The nanobody covered a mixed surface on its target, a KTSC domain-containing protein: a hydrophobic stretch near the N-terminus, strands bearing exposed arginines, and nonpolar side chains on nearby loops and a helix.

Target sequence: MYSYELYLNILITINKYIMNIKVSNLVSDSGNNIANQFSIRTPKGRYFQSYDSMIAFVPYHGLIKLDATYWDYSRTTSKYRNKFLGLTTDQIKQRIKDKTIKLTNLNK

Starting nanobody: QLQLQESGPGLVKPSETLSLTCTVSGGSITSVFYDWSWIRQPPGKGLEWIGHIWNGVAPEYNPSLENRVTISVDTSKNQFSLKLSSVTAADTAVYYCARQRFSYFDPSAIDYRGQGTLVTVSS

Predicted starting complex, target first:
Amino acid sequence: MYSYELYLNILITINKYIMNIKVSNLVSDSGNNIANQFSIRTPKGRYFQSYDSMIAFVPYHGLIKLDATYWDYSRTTSKYRNKFLGLTTDQIKQRIKDKTIKLTNLNK
Amino acid sequence: QLQLQESGPGLVKPSETLSLTCTVSGGSITSVFYDWSWIRQPPGKGLEWIGHIWNGVAPEYNPSLENRVTISVDTSKNQFSLKLSSVTAADTAVYYCARQRFSYFDPSAIDYRGQGTLVTVSS
């Protein structure tokens, strides 16, 4: 049996769902919603928003982007930014320095 | 080499909660490049996507199940879990955990899958 045909229904369902813009809370390890910390899925990638500020963008293609003003704004922002990216603050700083993470204006 | 292994009870009573854990070895569940998925196959039927979780923080669920489903992670154990509440006989299936790349138009996007575990819902 070819795995291609078995997974096609799954891919069609996911693609229909993923192509819409959806806002949801980040969840803790136990699955509970984290207040004021949001994942925004778009057709081009995922944004992390903390309160009213866009903090990060993980594109499906290309480099991770961080908002130049707010990316390290507070301990709360940094905590959930790190959880969202799966990176420590030191790793993020190094990648900004070596330009594998790009600082930009995500809050126009 | 990445490996995924499902574990949990094979028999669940109606109205109770089905609970499964996927243990991942040979790779981290916190990679931004992958979704970590639960899928199932009822006897004699095709595969059904239950949901996935991105990077431990962004779960997404099949709308037909979302009122009953929770997917969560334990990053210290490199595991992700499924809870499906209020089960009926219709939830009897082989349950698989899987890794999925971001390539949503590529049928090979699901590149690793566990062996599957049969869960029977029965009195």
């Amino acid at each position: 049996m070819y795995s291609y045909e078995l997974y096609l229904n799954i891919l069609i369902t996911i693609n229909k769902y993923i192509m819409n813009i959806k806002v949801s809370n980040l969840v803790s390890d136990s699955g509970n919603n984290i207040a004021n910390q949001f994942s925004i899925r778009t057709p081009k990638g995922r944004y992390f928003q903390s309160y009213d500020s866009m903090i990060a963008f993980v594109p499906y293609h290309g480099l991770i982007k961080l908002d130049a003003t707010y990316w390290d704004y507070s301990r709360t922002t940094s905590k959930y930014r790190n959880k969202f990216l799966g990176l420590t603050t030191d790793q993020i700083k190094q990648r900004i320095k070596d330009k594998t993470i790009k600082l930009t204006n995500l809050n126009k | 080499q990445l490996q995924l292994q499902e574990s949990g009870p094979g028999l669940v009573k109606p109205s109770e909660t089905l609970s499964l854990t996927c243990t991942v070895s040979g790779g981290s569940i916190t990679s931004v490049f992958y979704d970590w998925s639960w899928i199932r196959q009822p006897p004699g039927k095709g595969l059904e996507w239950i949901g996935h979780i991105w990077n431990g923080v962004a779960p997404e669920y099949n709308p037909s199940l979302e009122n009953r489903v929770t997917i969560s992670v334990d990053t210290s154990k490199n595991q992700f879990s499924l809870k499906l509440s209020s089960v009926t006989a219709a939830d009897t299936a082989v349950y698989y955990c899987a890794r999925q790349r971001f390539s949503y138009f590529d049928p090979s996007a699901i590149d690793y899958r566990g062996q599957g575990t049969l869960v029977t819902v029965s009195s």

Numbering runs sequentially along each chain and follows no antibody scheme. Initially, the binder's CDR2 lay against target V27, R41, R46 and F84, and CDR1 reached target V58 and L85. CDR3 met target Y60 and shared the N-terminal stretch with the framework. All structures and binding effects here were computed, and none was tested by experiment. Each design was built on the template, meaning the best design so far, and compared with it.

## Design 1: E60I

E60I, in CDR2, was predicted to make the binder less potent than the template. Binder E60 had formed salt bridges with target R41 and R46, whereas the isoleucine could not be placed reliably. Removing the negative charge beside these arginines probably explained the loss, and E60 stayed.

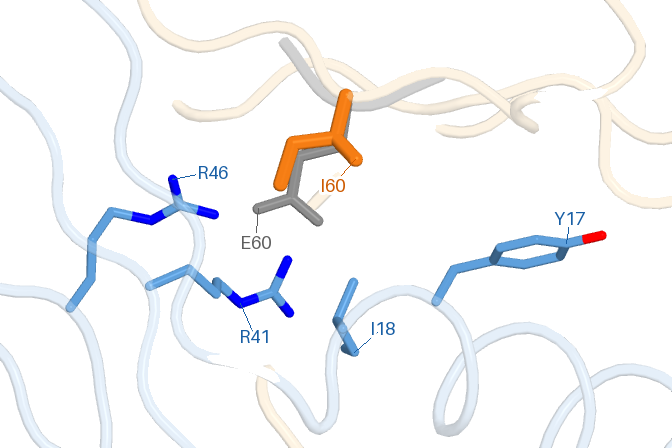
E60I is shown with the old side chain in gray, the new one in orange, and target Y17, I18, R41 and R46 in blue. Only one of the repeated predictions is pictured each time, with dashes for its possible hydrogen bonds; only those that persist from model to model count as bonds in the text.

## Design 2: V32I

The CDR1 edit V32I was modeled next and appeared to enhance binding. Valine had rested against target V58 and L85; isoleucine kept L85 and reached I64 instead of V58. Its extra carbon may have suited this hydrophobic patch, although binder E60 also gained a hydrogen bond to target Y17. This became the template.

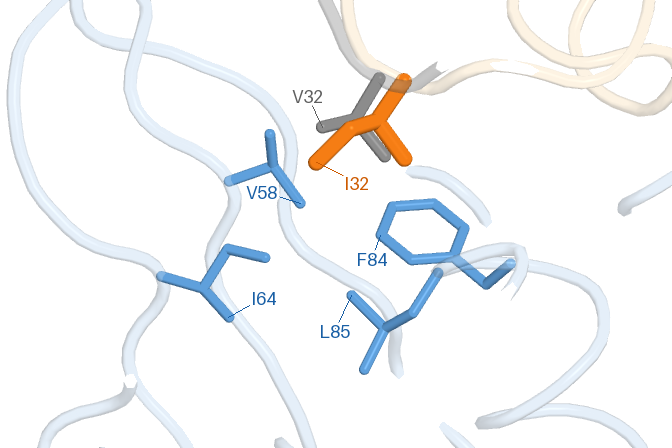
V32I with target V58, I64, F84 and L85.

## Design 3: Y104L

After Y104L, in CDR3, the predicted affinity was about the same. Leucine retained tyrosine's contacts with target I18 and Y60 and exchanged I14 for P43, so the aromatic ring seemed dispensable. So did the bond from binder E60 to target Y17, which disappeared. The edit was not kept.

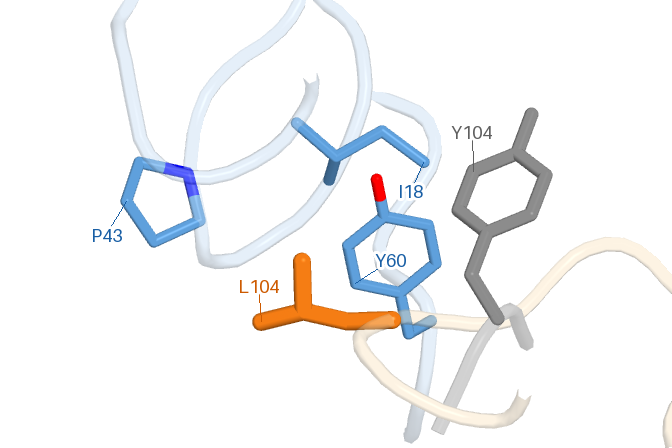
Y104L with target I18, P43 and Y60, the old binder overlaid on the new pose.

## Design 4: S108G

With S108G, the binder showed roughly the template's computed affinity. Neither residue at this CDR3 position held a lasting contact with the target, so removing the hydroxyl presumably cost little. The template was unchanged.

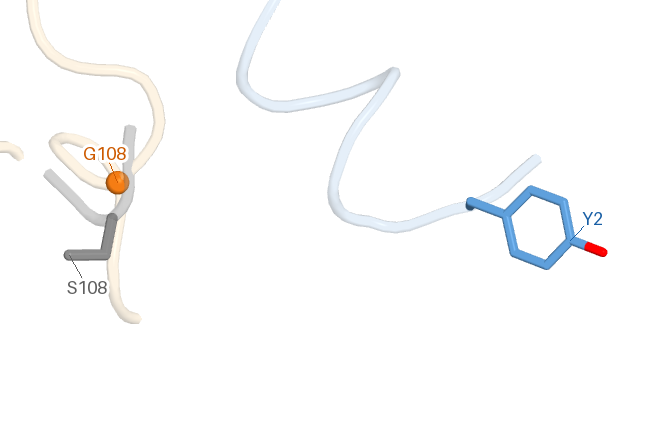
S108G with target Y2.

## Design 5: S103G

Swapped into the template, S103G boosted predicted binding. Serine and glycine alike only grazed target Y60 and H61. Binder I32 regained target V58, while binder Y104 left target I18 and Y60. These contacts did not clearly explain the gain, though glycine may have eased the CDR3 backbone. The edit was carried forward.

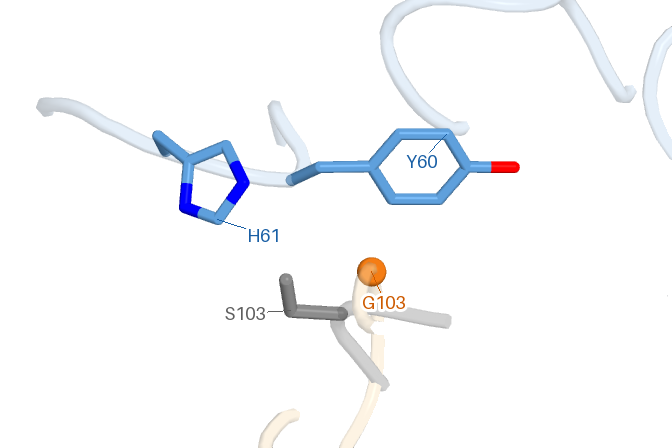
S103G with target Y60 and H61.

## Design 6: F33R and P59Y

Together, F33R and P59Y were predicted to leave the binder about as potent as the template. In CDR1, arginine replaced an unengaged phenylalanine and hydrogen-bonded to the backbone of target P59 and Y60. In CDR2, tyrosine lay against target V27 as proline had. Binder G103 gained a backbone hydrogen bond to target H61, but the framework lost hold of target D29, perhaps offsetting the gains. Neither edit was kept.

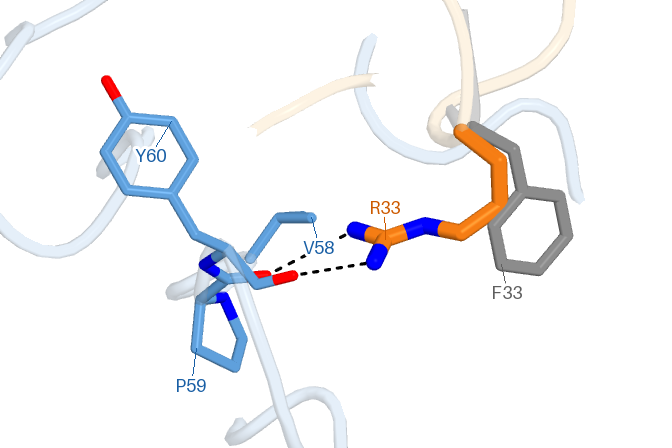
F33R with target V58, P59 and Y60.

## Design 7: R101P and D106G

The CDR3 edits R101P and D106G were modeled together and appeared to strengthen binding. Position 101 had no stable contact before or after, and position 106 lost a faint one with target L11.

The binder, however, moved. Its G56 and A58 formed backbone-to-backbone hydrogen bonds with target V27 and N25, respectively, and its V57 met target S39. Binder I32 released target I64, and framework I39 and W49 released target I10. Proline restricts a backbone and glycine frees it, so a reshaped CDR3 may have let CDR2 settle differently. Neither edit could be credited alone, and both entered the template.

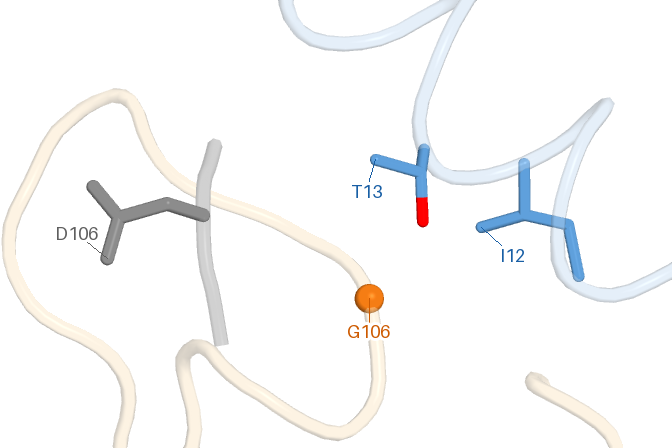
D106G with target I12 and T13, the old binder overlaid on the new pose.

## Design 8: Q100S and F105P

After Q100S and F105P, both in CDR3, the computed affinity was essentially unchanged. Position 100 remained unengaged, while P105 met target Y17 and I18, where phenylalanine had made no lasting contact. The added packing brought no net benefit, and the pair was set aside.

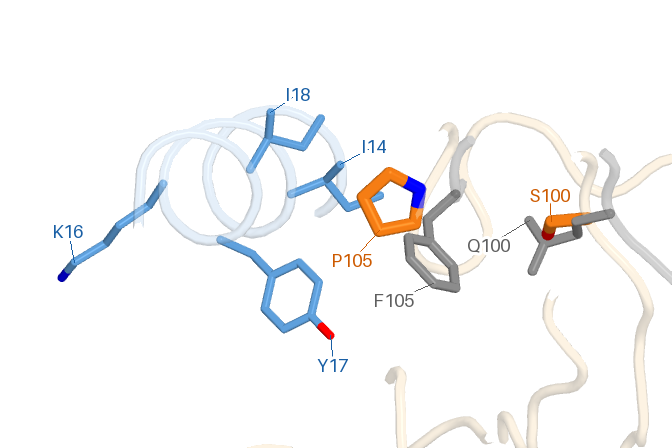
F105P and Q100S with target I14, K16, Y17 and I18.

## Design 9: G103V and Y104Q

With G103V and Y104Q, the binder showed a large loss in predicted affinity. Valine skimmed target Y60 as glycine had, and glutamine lost tyrosine's light contact with target H61. The pose changed, bringing binder W49 against target I14 and I18. Branched valine may have hindered a CDR3 shape that glycine allowed, but the edits were not separated. Both were dropped.

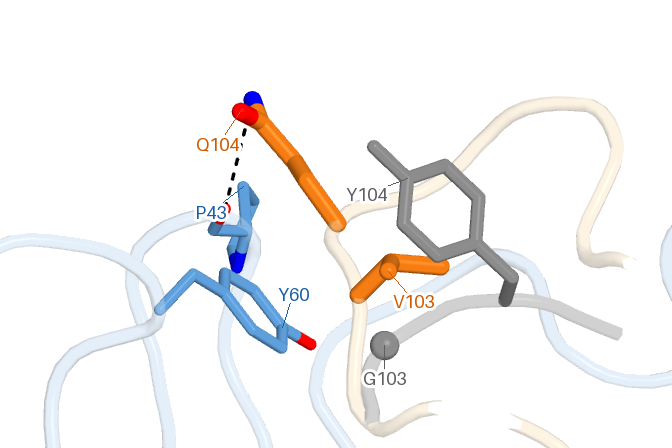
Y104Q and G103V with target P43 and Y60, the old binder overlaid on the new pose.

## Design 10: S31N

Placed in the template, S31N severely impaired predicted binding. Neither residue at this CDR1 position steadily touched the target, yet the binder shifted. Its G56 and A58 lost their backbone bonds to target V27 and N25, and its V57 bonded to target V27 as at the start. The damage therefore seemed indirect, and S31 stayed.

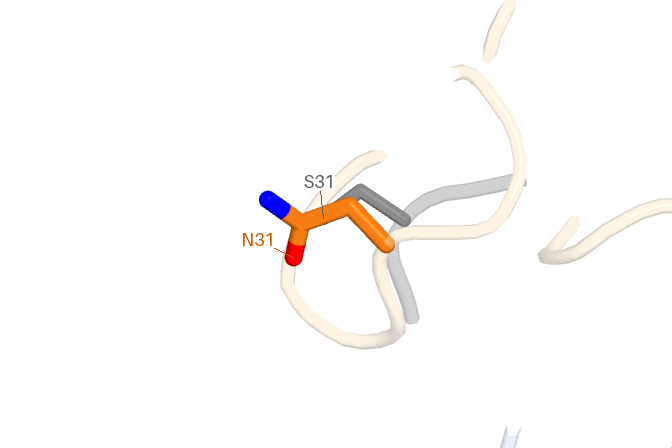
S31N, with no target residue near enough to draw.

## Design 11: S31N and I110V

S31N combined with I110V was predicted to make the binder far less potent. Neither position engaged the target before or after, and CDR2 again lost the backbone bonds made by G56 and A58. Shortening the CDR3 side chain evidently did not rescue S31N, and the template stood.

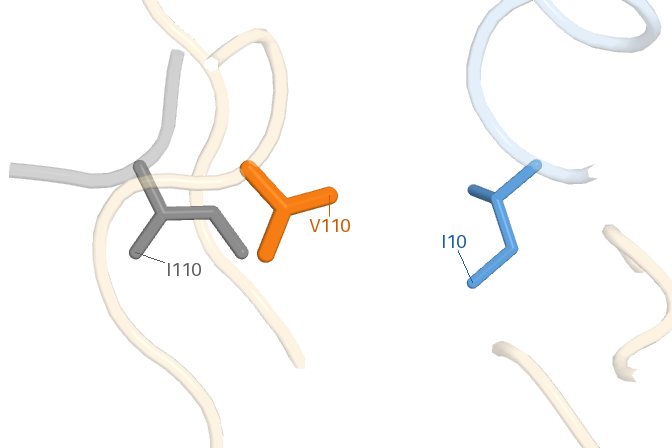
I110V with target I10.

## Design 12: S31N and F105P

S31N was next modeled with F105P, and the pair appeared to weaken binding greatly. The binder moved, but neither the old nor the new side chains held a stable contact, leaving the loss unexplained at the interface. Neither edit was retained.

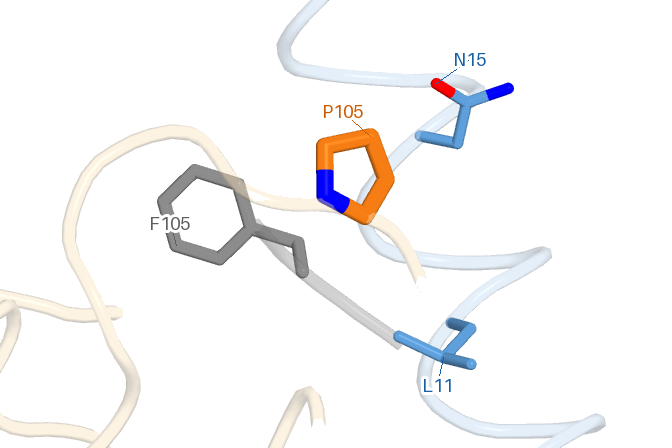
F105P with target L11 and N15, the old binder overlaid on the new pose.

## Design 13: F105P

After F105P alone, the predicted affinity was much lower. Proline brushed target L11, N15 and I18, whereas phenylalanine had lacked a steady partner, so the cost may have lain in loop shape. Design 8 had tolerated this proline, suggesting that Q100S compensated there. F105 stayed.

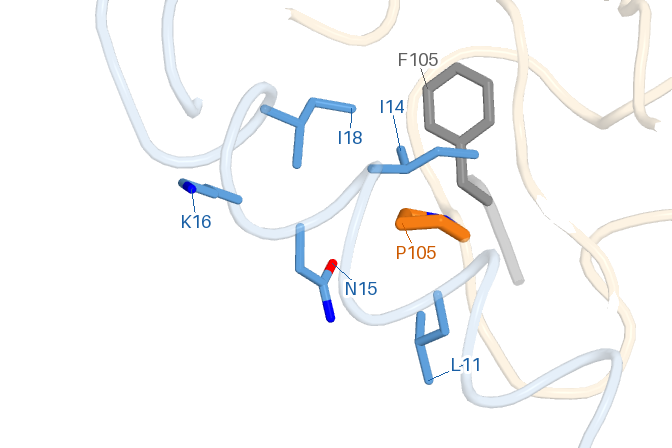
F105P with target L11, I14, N15, K16 and I18.

## Design 14: V57I

With V57I, in CDR2, the binder lost computed affinity relative to the template. Valine had sat against target S39 and F84. In a shifted pose, isoleucine met target L26, K83 and F84 and bonded to the V27 backbone, while binder G56 and A58 lost their backbone bonds. The larger side chain probably did not fit the template's arrangement, and it was discarded.

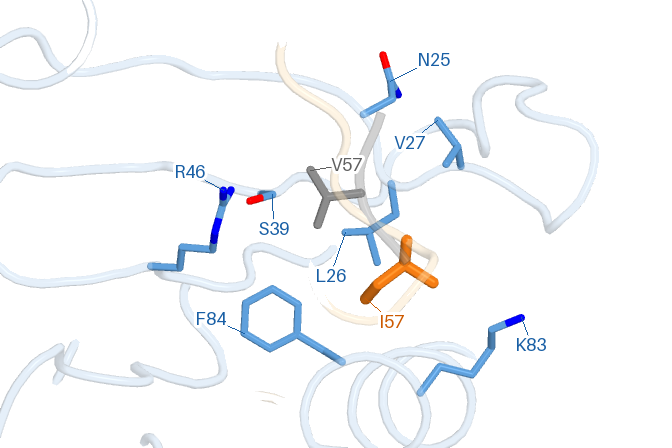
V57I with target N25, L26, V27, S39, R46, K83 and F84.

## Design 15: A58G

Introduced into the template, A58G sharply reduced predicted binding. Alanine's backbone had bonded to target N25, while glycine only skirted target S24, N25 and R46. Binder G56 also lost its bond to target V27. Glycine can make the same backbone bonds as alanine, so its flexibility may have unsettled this part of CDR2. A58 stayed.

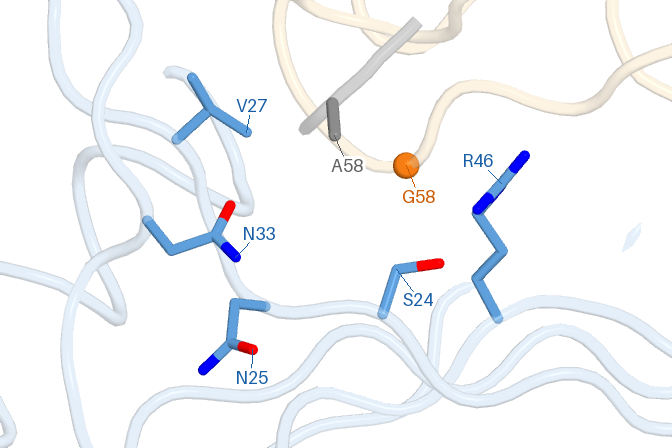
A58G with target S24, N25, V27, N33 and R46.

## Design 16: F102W and P107I

The CDR3 edits F102W and P107I were predicted to render the binder much less potent. Tryptophan kept phenylalanine's partners, target R46, V58 and Y60, and isoleucine grazed target L11 where proline had been unengaged. The contacts did not explain the loss; either the bulkier ring or the missing proline could have contributed. Both edits were dropped.

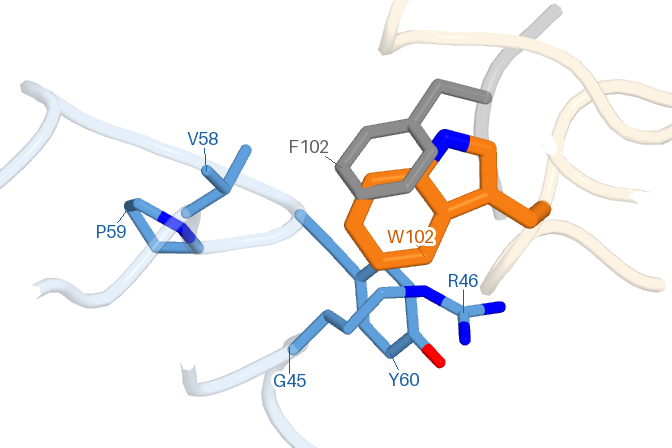
F102W with target G45, R46, V58, P59 and Y60.

## Design 17: S108D

When modeled, S108D appeared to leave binding largely unaffected. Aspartate lay against target Y7, where serine had had no stable partner, but it formed no salt bridge. As with glycine, this CDR3 position seemed tolerant. The edit was not kept.

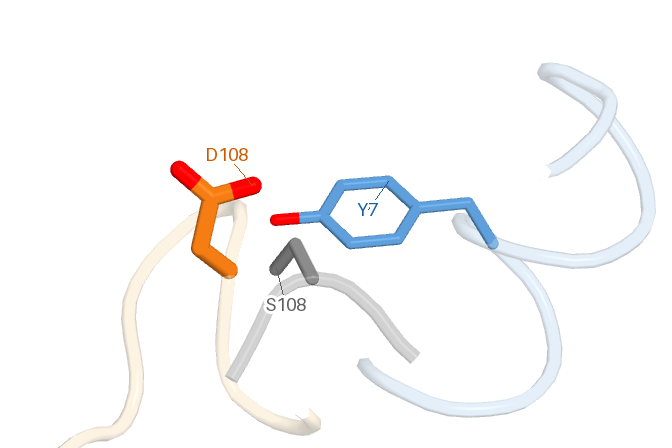
S108D with target Y7.

## The resulting nanobody

Design 7 was the best overall, carrying V32I, R101P, S103G and D106G. It was predicted to bind far better than the starting nanobody, and its interface was modeled with confidence.

Final sequence: QLQLQESGPGLVKPSETLSLTCTVSGGSITSIFYDWSWIRQPPGKGLEWIGHIWNGVAPEYNPSLENRVTISVDTSKNQFSLKLSSVTAADTAVYYCARQPFGYFGPSAIDYRGQGTLVTVSS

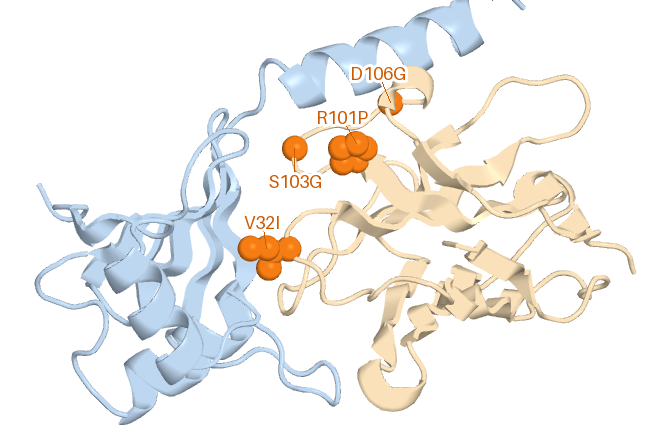
The whole final complex, with the target pale blue, the binder pale orange, and side chains that differ from the start as orange spheres.

## What this target wanted

The predictions favored an interface carried mainly by CDR2. Acidic E60 paired with target R41 and R46, aromatic W54 lay against target R46 and F84, and polar N55 bonded to the backbone of target K83 and F84. Binder G56 and A58 paired with the target backbone at V27 and N25, an arrangement that favored valine over isoleucine at 57 and alanine over glycine at 58. Hydrophobic support came from binder I32 on target L85 and binder F102 on target R46, V58 and Y60.

Away from direct contact, the predictions favored glycine at binder position 103 and the pairing of P101 with G106, probably for loop shape. They argued against removing the charge at binder 60, and against S31N, F105P without Q100S, G103V with Y104Q, and F102W with P107I. Preserving CDR2's fit appeared more useful than adding contacts with the target's N-terminal stretch.